Target, a DUF4926 domain-containing protein from Cytophagia: MFGLFKKKKKEEGPRQILDINGMPIEVGGKVKALRYDLGVCTVELEGKEYFYVSDESGQKVSFTKFFDAATKNQKVEVV

Starting antibody Fv: VH: EVQLVESGGGLVQPGGSLRLSCAASGFTFSSDRMVWVRQAPGKGLEWVAFISYSGKYKYYADTMKGRFTISRDNSKNTLYLQMNSLRAEDTAVYYCTRDDLGTNLLDVWGQGTLVTVSS VL: DIQMTQSPSSLSASVGDRVTITCSASSSNSNLYWYQQKPGKSPKPWIYRATNLVSGVPSRFSGSGSGTDFTLTISSLQPEDFATYYCQHRHGQLRTFGQGTKVEIK

Co-folded model of the target and the binder:
């Protein structure tokens, strides 16, 4: 069955996660947070959970707090 | 040339106080986070304190909390560490270092200044 | 607080040997950094975020690992690699160093 070959094993981890402008978000990368007055953040992975960590304050907020319903992307801007 | 130069180390009695300075040059000091790290003779590296680029946020290792104060004067490109209630176990070389915004690496280090706490 | 355990505390190896230093964290995180320090000198940045070599670090060095276990490897030890290597974990703005691994050439 030919259709089965194209679907398995192609996904190598979580879905590509995008900023408000459709730019890819990467672990260790920098984003400007558009919520919670965090300023510029580093993207961090702890276990299986992703966080924005403020570069100035160290305040950590989960990716789950940044979903933008209109774009279905993260309410941040890659910098 | 990016450079950090510590000063103010010396011999001090237990219970005494000392203020360390770190002069920065060759980069925009007011845009960078700064850290103090110490190393006791023959021992490993130990993080001491962090200060954000505005000076608004300061964090300390538990063993220094309440005794040490990190500060900065961005107009003078200078980082400070005020050390009070000094103990023998505070004897170490103290390094100032830059917390790089791009990588979060401690990427620039001074040569260190020796603090000796002894009666 | 995150505890870091480095292994071994010291090792002795010959020029050309493959050397492996390990660092274990008490919790899962990929915010791991490596520093090299030579006697009488300040530490030098070496590897960031577990696997990325700092500019100017020789390609014989590599970093690997994820979760709680991380490795610094020297594929072919050179005389200039005689140093102490420290791993360092970052959590927010807090940092914890491993106790160091002294690499001696012999």
């Amino acid at each position: 069955m030919f259709g089965l070959f194209k679907k398995k094993k192609k996904e190598e981890g979580p879905r590509q996660i995008l900023d408000i402008n459709g730019m890819p978000i990467e672990v260790g990368g920098k984003v400007k947070a558009l919520r919670y007055d965090l300023g510029v953040c580093t993207v961090e992975l702890e276990g299986k959970e992703y966080f924005y960590v403020s570069d100035e304050s160290g305040q950590k907020v989960s990716f789950t707090k940044f979903f933008d319903a209109a774009t279905k992307n993260q309410k941040v801007e890659v910098v | 040339e990016v450079q950090l130069v510590e000063s103010g180390g010396g011999l001090v009695q237990p219970g005494g106080s000392l203020r360390l300075s770190c002069a920065a040059s060759g980069f925009t000091f007011s845009s960078d986070r700064m850290v103090w790290v110490r190393q006791a003779p023959g021992k490993g590296l130990e993080w001491v304190a962090f200060i954000s680029y505005s000076g608004k946020y300061k964090y300390y290792a538990d063993t220094m909390k309440g005794r040490f104060t990190i500060s900065r004067d961005n107009s003078k490109n200078t980082l400070y560490l005020q050390m009070n209630s000094l103990r023998a176990e505070d004897t170490a070389v103290y390094y100032c270092t830059r917390d790089d915004l791009g990588t979060n690496l401690l990427d620039v280090w001074g040569q260190g200044t020796l603090v000796t706490v002894s009666s | 607080d995150i505890q870091m355990t480095q292994s071994p505390s010291s090792l002795s190896a010959s020029v050309g040997d493959r050397v492996t230093i390990t660092c274990s964290a008490s919790s899962s995180n990929s915010n791991l950094y490596w520093y090299q320090q030579k006697p009488g000198k300040s530490p030098k940045p070496w590897i960031y975020r577990a696997t990325n070599l700092v500019s100017g670090v020789p390609s014989r060095f590599s970093g690997s690992g994820s979760g709680t276990d991380f490795t610094l490897t020297i594929s072919s030890l050179q005389p200039e690699d005689f140093a102490t290597y420290y791993c360092q974990h970052r959590h927010g703005q807090l940092r914890t160093f491993g106790q160091g691994t002294k690499v001696e050439i012999k």

The site is polar and largely acidic, spanning the target's Asp55–Glu56–Ser57 loop and strand residues including Gly28, Lys30, Thr42, Glu44 and Glu46. Antibody residues are labelled HC (heavy chain) or LC (light chain) and numbered sequentially along each chain; unlabelled residues are the target's. All structures and binding effects here are computed, not measured, and may be mistaken.

Initially, HC Arg33 pairs with Asp55, CDR-H2 surrounds Glu56 and Ser57, CDR-H3 reaches Lys30 and Thr42, and LC Asn31 and LC Arg90 engage Glu44. Each mutant is built on and compared with the working design, the best so far.

HC Arg33 to Ser with HC Leu101 to Tyr is predicted to impair binding. The arginine forms a salt bridge with Asp55, which the leucine also touches. Serine lacks that charge and reach, and tyrosine needs more room, but the mutant cannot be placed reliably enough to test either explanation.

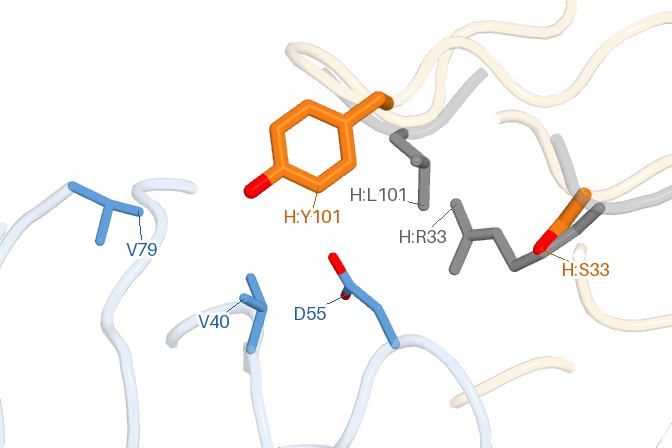
HC Leu101 to Tyr and HC Arg33 to Ser with target Val40, Asp55 and Val79; close-ups show old side chains in gray, new ones in orange and target residues in blue. The close-ups each come from a single predicted structure, whose polar contacts are dashed; the description keeps to bonds found in a majority of the models.

With HC Arg33 to Lys and HC Tyr59 to His, predicted binding is reduced and the binding geometry is uncertain. Lysine keeps the charge but may not reproduce arginine's hold on the side chain and backbone of Asp55. Histidine may fall short of the Ser57 backbone, which the tyrosine hydrogen-bonds.

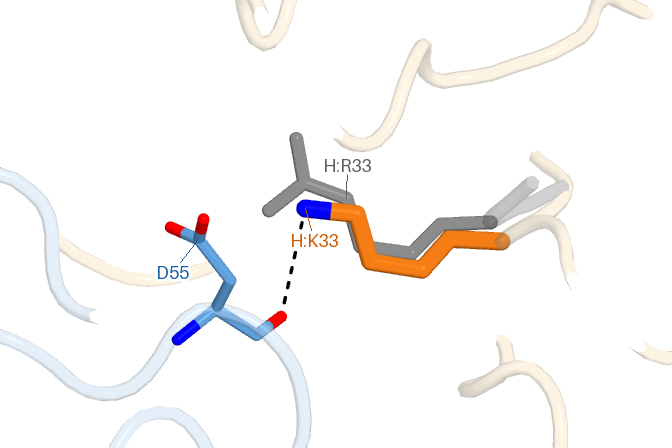
HC Arg33 to Lys with target Asp55.

HC Tyr53 to Pro plus HC Tyr59 to Leu ranks lower, without a dependable model of the complex. The aromatic rings resting against Glu56 and Ser57 are both removed, and proline may also distort CDR-H2.

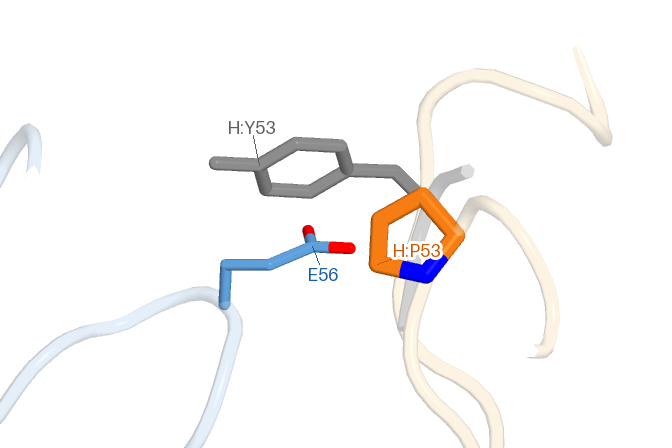
HC Tyr53 to Pro with target Glu56.

HC Gly102 to Lys together with LC Asn31 to Lys is expected to hurt. The glycine grazes Lys30, so lysine there could add bulk and repulsion. The asparagine hydrogen-bonds to Glu44, a plausible partner for lysine, but the placement is too uncertain to show such a pair.

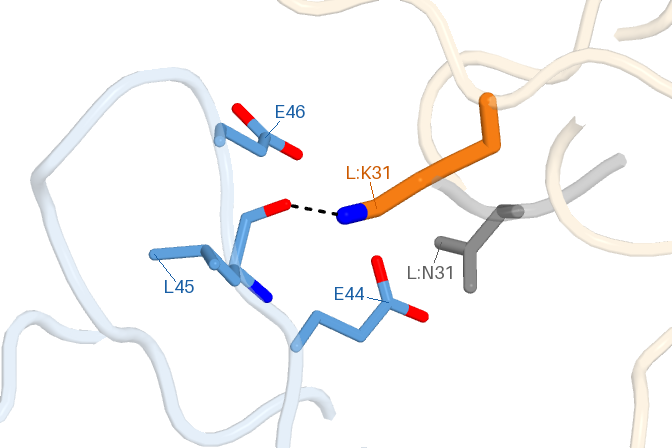
LC Asn31 to Lys with target Glu44, Leu45 and Glu46.

Combining HC Ser52 to Arg with LC Gln93 to Leu is predicted to be damaging, and no clear orientation emerges. The serine hydrogen-bonds to Glu56 at close range, where arginine may not fit. Leucine cannot make the glutamine's hydrogen bonds to the backbone of Ser54, Asp55 and Glu56.

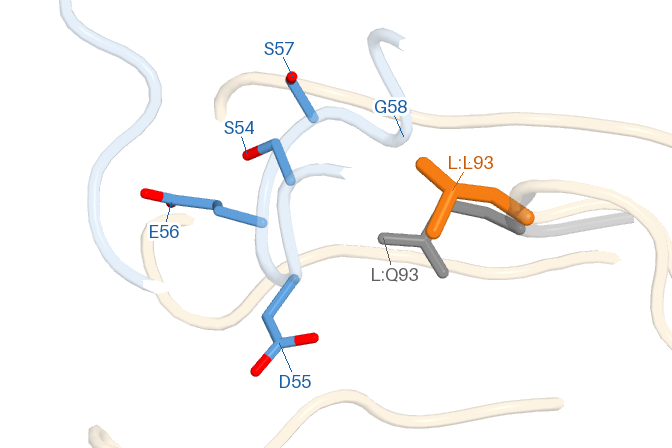
LC Gln93 to Leu, overlaid on the earlier design's pose, with target Ser54 through Gly58.

Predicted binding drops for HC Tyr53 to Phe with HC Asn104 to Lys. Phenylalanine keeps the ring beside Glu56 but lacks the hydroxyl, while lysine replaces a hydrogen-bond partner of Thr42 with positive charge near Lys30. Repulsion is plausible, though the complex is poorly defined.

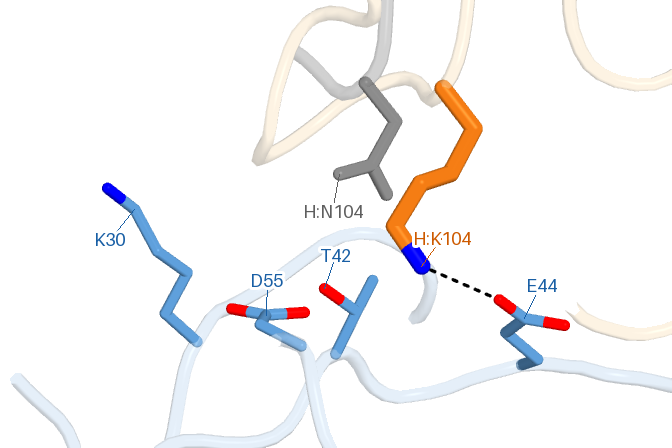
HC Asn104 to Lys with target Lys30, Thr42, Glu44 and Asp55.

HC Tyr59 to Glu and LC Gln93 to Asn together rank lower, with no trustworthy placement. Both original residues hydrogen-bond to the backbone of the target loop. Glutamate brings negative charge toward this acidic stretch, and asparagine may be too short to reach it.

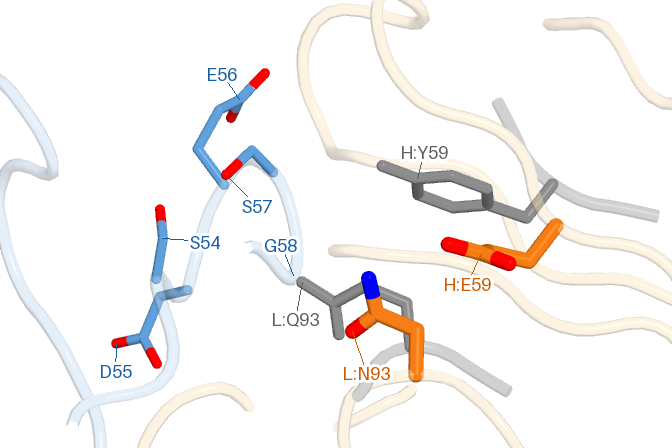
LC Gln93 to Asn and HC Tyr59 to Glu with target Ser54 through Gly58.

HC Tyr57 to Phe with LC Gln93 to Leu is predicted to improve binding, and both mutations enter the working design. Phenylalanine still lies against Glu56 and Ser57, so the hydroxyl seems dispensable. Leucine trades the glutamine's hydrogen bonds for close contact with Asp55, Ser57 and Gly58, and the LC Gly92 backbone gains a hydrogen bond to Glu44. Since this leucine also appeared alongside HC Arg52, the arginine is the likelier cause of that earlier loss.

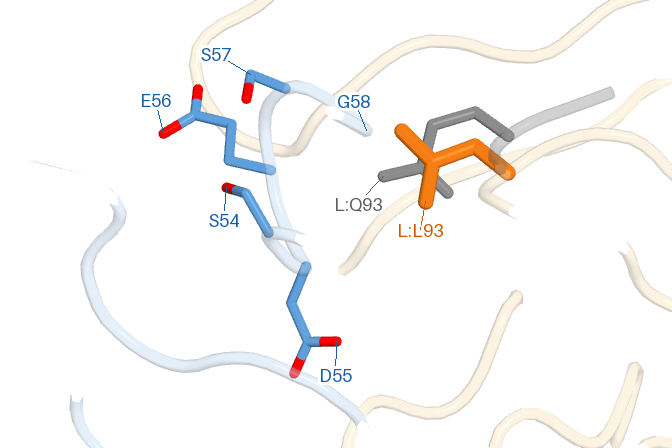
LC Gln93 to Leu with target Ser54 through Gly58.

HC Tyr53 to Trp plus HC Asn104 to Asp is expected to help, and both are carried forward. The larger ring covers Asp55 as well as Glu56 and keeps the hydrogen bond that the tyrosine by now makes to Glu56. Aspartate exchanges hydrogen bonds to Lys30 and Thr42 for a salt bridge with Lys30, though it sits near the like-charged Asp55. The HC Ser54 backbone also gains a bond to Glu56.

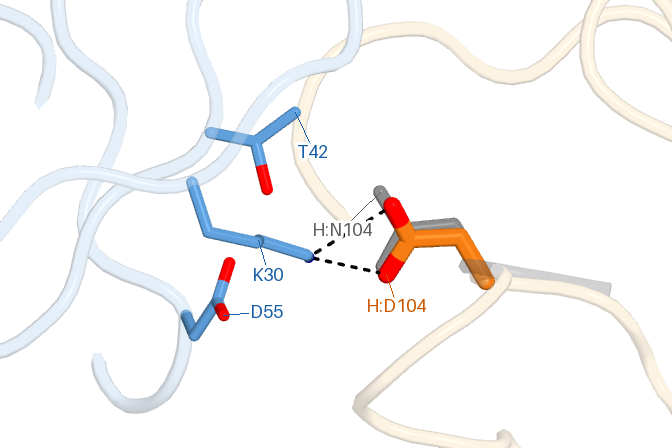
HC Asn104 to Asp with target Lys30, Thr42 and Asp55.

For HC Trp53 to Tyr with LC Leu93 to Ile, predicted binding is sharply reduced and the arrangement becomes unclear. Tyrosine offers less surface to Asp55 and Glu56, and isoleucine, branching nearer the backbone, may fit Ser57 and Gly58 less well than leucine.

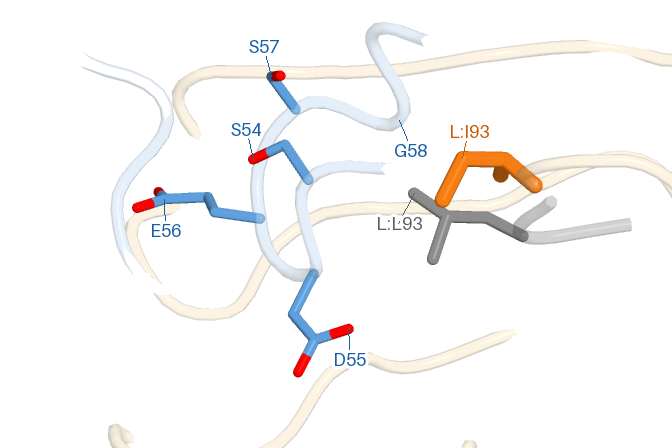
LC Leu93 to Ile with target Ser54 through Gly58.

HC Asp104 to Asn with LC Asn31 to Ala leaves predicted binding about unchanged, so the working design stays. Hydrogen bonds to Lys30 and Thr42 replace the salt bridge, perhaps an even trade, although HC Trp53 loses its bond to Glu56. LC Asn31 now only brushes Gly28 and Glu44, so alanine, which makes no lasting contact, gives up little.

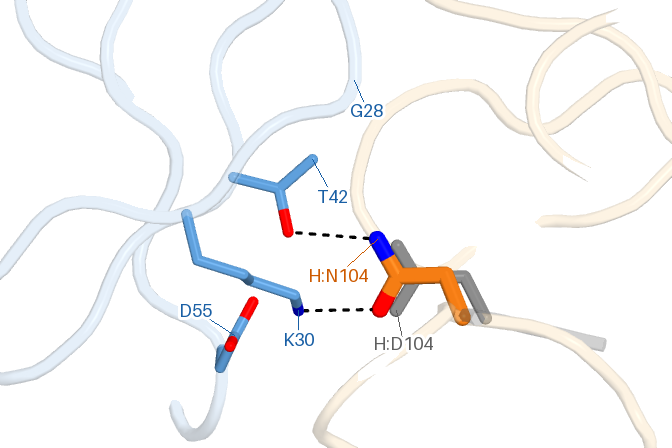
HC Asp104 to Asn with target Gly28, Lys30, Thr42 and Asp55.

HC Leu101 to Ser with LC Asn31 to Leu ranks higher, and both join the working design. HC position 101 bonds to Lys30 through its backbone, which serine preserves. The new LC leucine settles against Glu44, where asparagine had only a glancing contact. That closer fit may explain the gain, but neither mutation is tested alone.

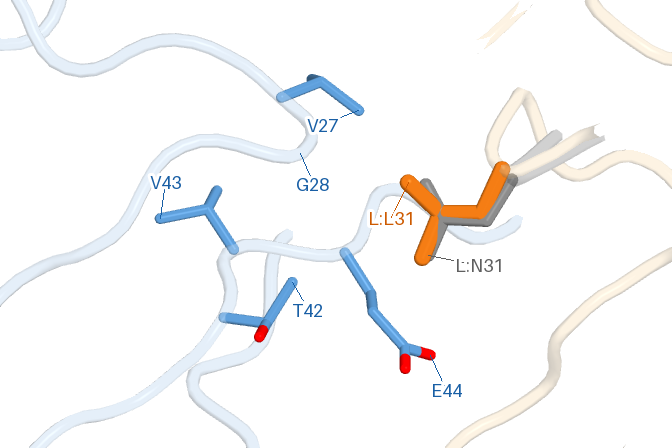
LC Asn31 to Leu with target Val27, Gly28, Thr42, Val43 and Glu44.

Reverting HC Trp53 to Tyr and HC Phe57 to Tyr is predicted to impair binding. HC position 57 keeps its contacts, whereas HC position 53 loses its contact with Asp55 and its hydrogen bond to Glu56. The HC Ser54 backbone bond also disappears. These losses point to the tryptophan as the more important ring.

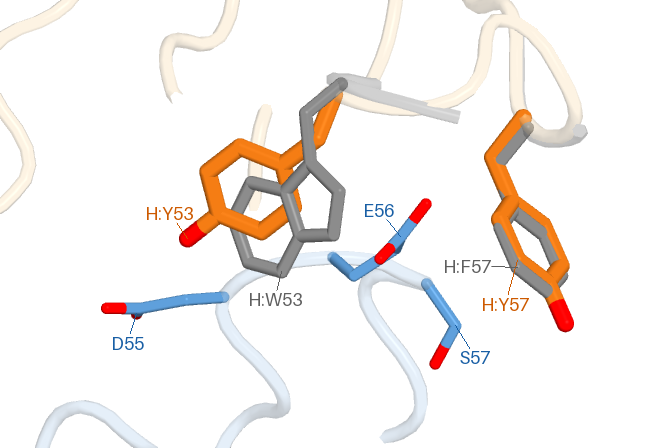
HC Trp53 to Tyr and HC Phe57 to Tyr with target Asp55, Glu56 and Ser57.

HC Arg33 to Pro with HC Tyr59 to Arg is expected to hurt badly. Proline abandons Asp55, and the new arginine keeps the hydrogen bond to Ser57 without the ring's snug contact. LC Arg90 picks up Asp55 and Thr42, apparently too little compensation, while backbone bonds from HC Ser54 to Glu56 and HC Ser101 to Lys30 are lost.

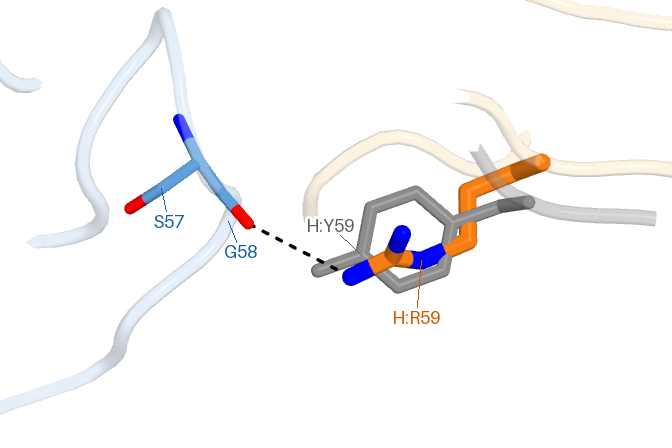
HC Tyr59 to Arg with target Ser57 and Gly58.

HC Asp104 to Asn with LC Arg49 to Leu is predicted to be tolerated, ranking about level, and is not adopted. Asparagine again hydrogen-bonds to Lys30 and Thr42 in place of the salt bridge. Leucine rests against Gly28 as the arginine does, suggesting that this contact needs no charge.

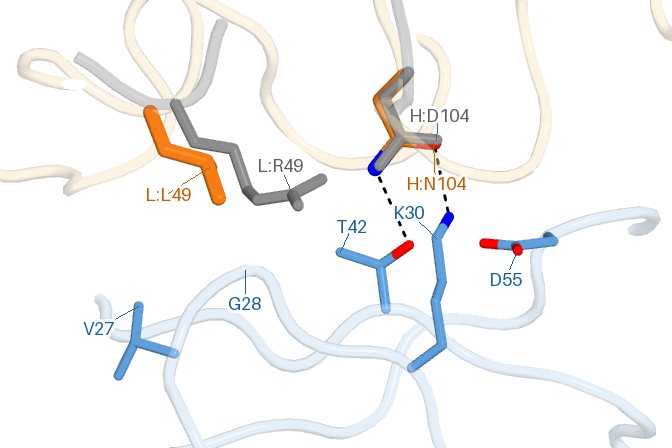
HC Asp104 to Asn and LC Arg49 to Leu with target Val27, Gly28, Lys30, Thr42 and Asp55.

LC Leu31 to Lys plus LC Arg90 to Ile ranks far lower. Lysine touches Thr42 and forms a salt bridge with Glu44. Isoleucine makes no stable target contact, but the arginine it replaces shows only an unfavorable proximity to Lys30 in the working design. These contacts do not explain the drop.

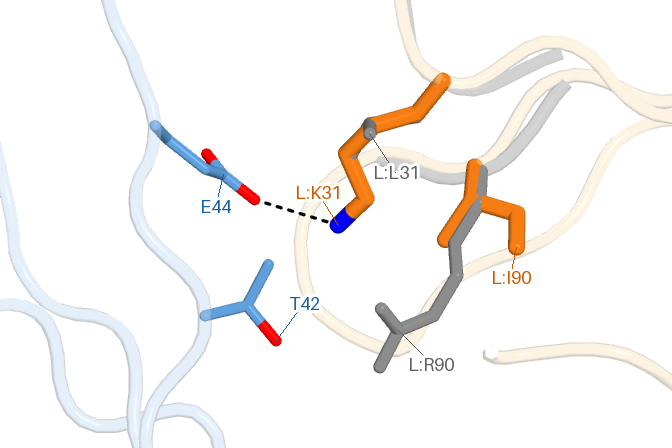
LC Leu31 to Lys and LC Arg90 to Ile with target Thr42 and Glu44, the old binder overlaid on the new pose.

HC Phe50 to Lys with LC His91 to Val is predicted to be very damaging. The phenylalanine only skims Asp55 and Glu56, and lysine finds no steady partner. Valine cannot make the histidine's hydrogen bond to Glu46. HC Ser101 also loses Lys30 and LC Leu93 loses Ser57, suggesting a wider shift despite a new salt bridge from LC Arg90 to Asp55.

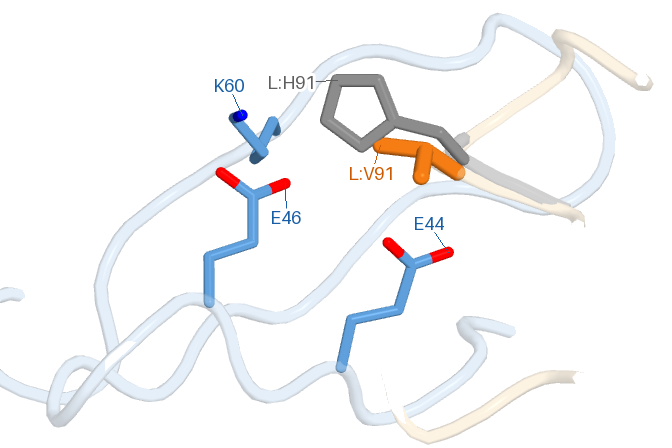
LC His91 to Val with target Glu44, Glu46 and Lys60.

The best design overall carries HC Trp53, HC Phe57, HC Ser101, HC Asp104, LC Leu31 and LC Leu93. Its predicted binding is far better than the starting antibody's, with moderate confidence in the modelled interface.

Final Fv: VH: EVQLVESGGGLVQPGGSLRLSCAASGFTFSSDRMVWVRQAPGKGLEWVAFISWSGKFKYYADTMKGRFTISRDNSKNTLYLQMNSLRAEDTAVYYCTRDDSGTDLLDVWGQGTLVTVSS VL: DIQMTQSPSSLSASVGDRVTITCSASSSNSLLYWYQQKPGKSPKPWIYRATNLVSGVPSRFSGSGSGTDFTLTISSLQPEDFATYYCQHRHGLLRTFGQGTKVEIK

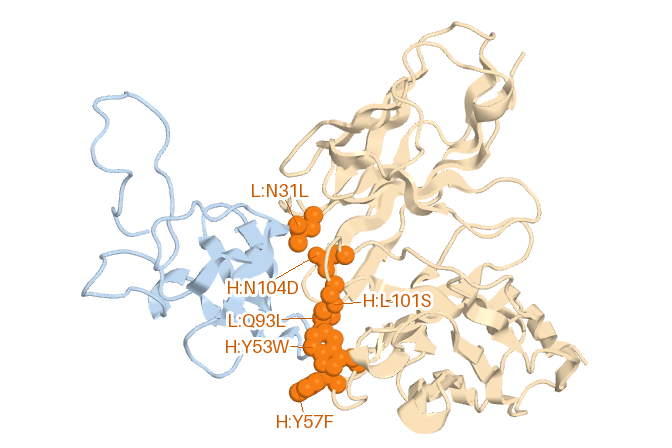
The final complex, with the target in pale blue, the binder in pale orange and side chains that differ from the start as orange spheres.

The predictions favor a binder that encloses the Asp55–Glu56–Ser57 loop: HC Arg33 pairing with Asp55, small hydrogen-bonding HC Ser52 and HC Ser54 at Glu56, aromatic HC Trp53, HC Phe57 and HC Tyr59 against the loop, and LC Leu93 beside Ser57 and Gly58. On the strands, they favor aspartate or asparagine at HC 104 facing Lys30, a backbone bond to Lys30 from HC 101, leucine at LC 31 against Glu44, and LC His91 bonding to Glu46. LC 49 accepts arginine or leucine.

They argue against replacing HC Arg33, HC Tyr59 or LC Arg90, shrinking HC Trp53, and adding positive charge simply because the site is acidic: every mutant introducing lysine or arginine ranks lower. Because all mutations come in pairs, these single-position preferences remain inferences.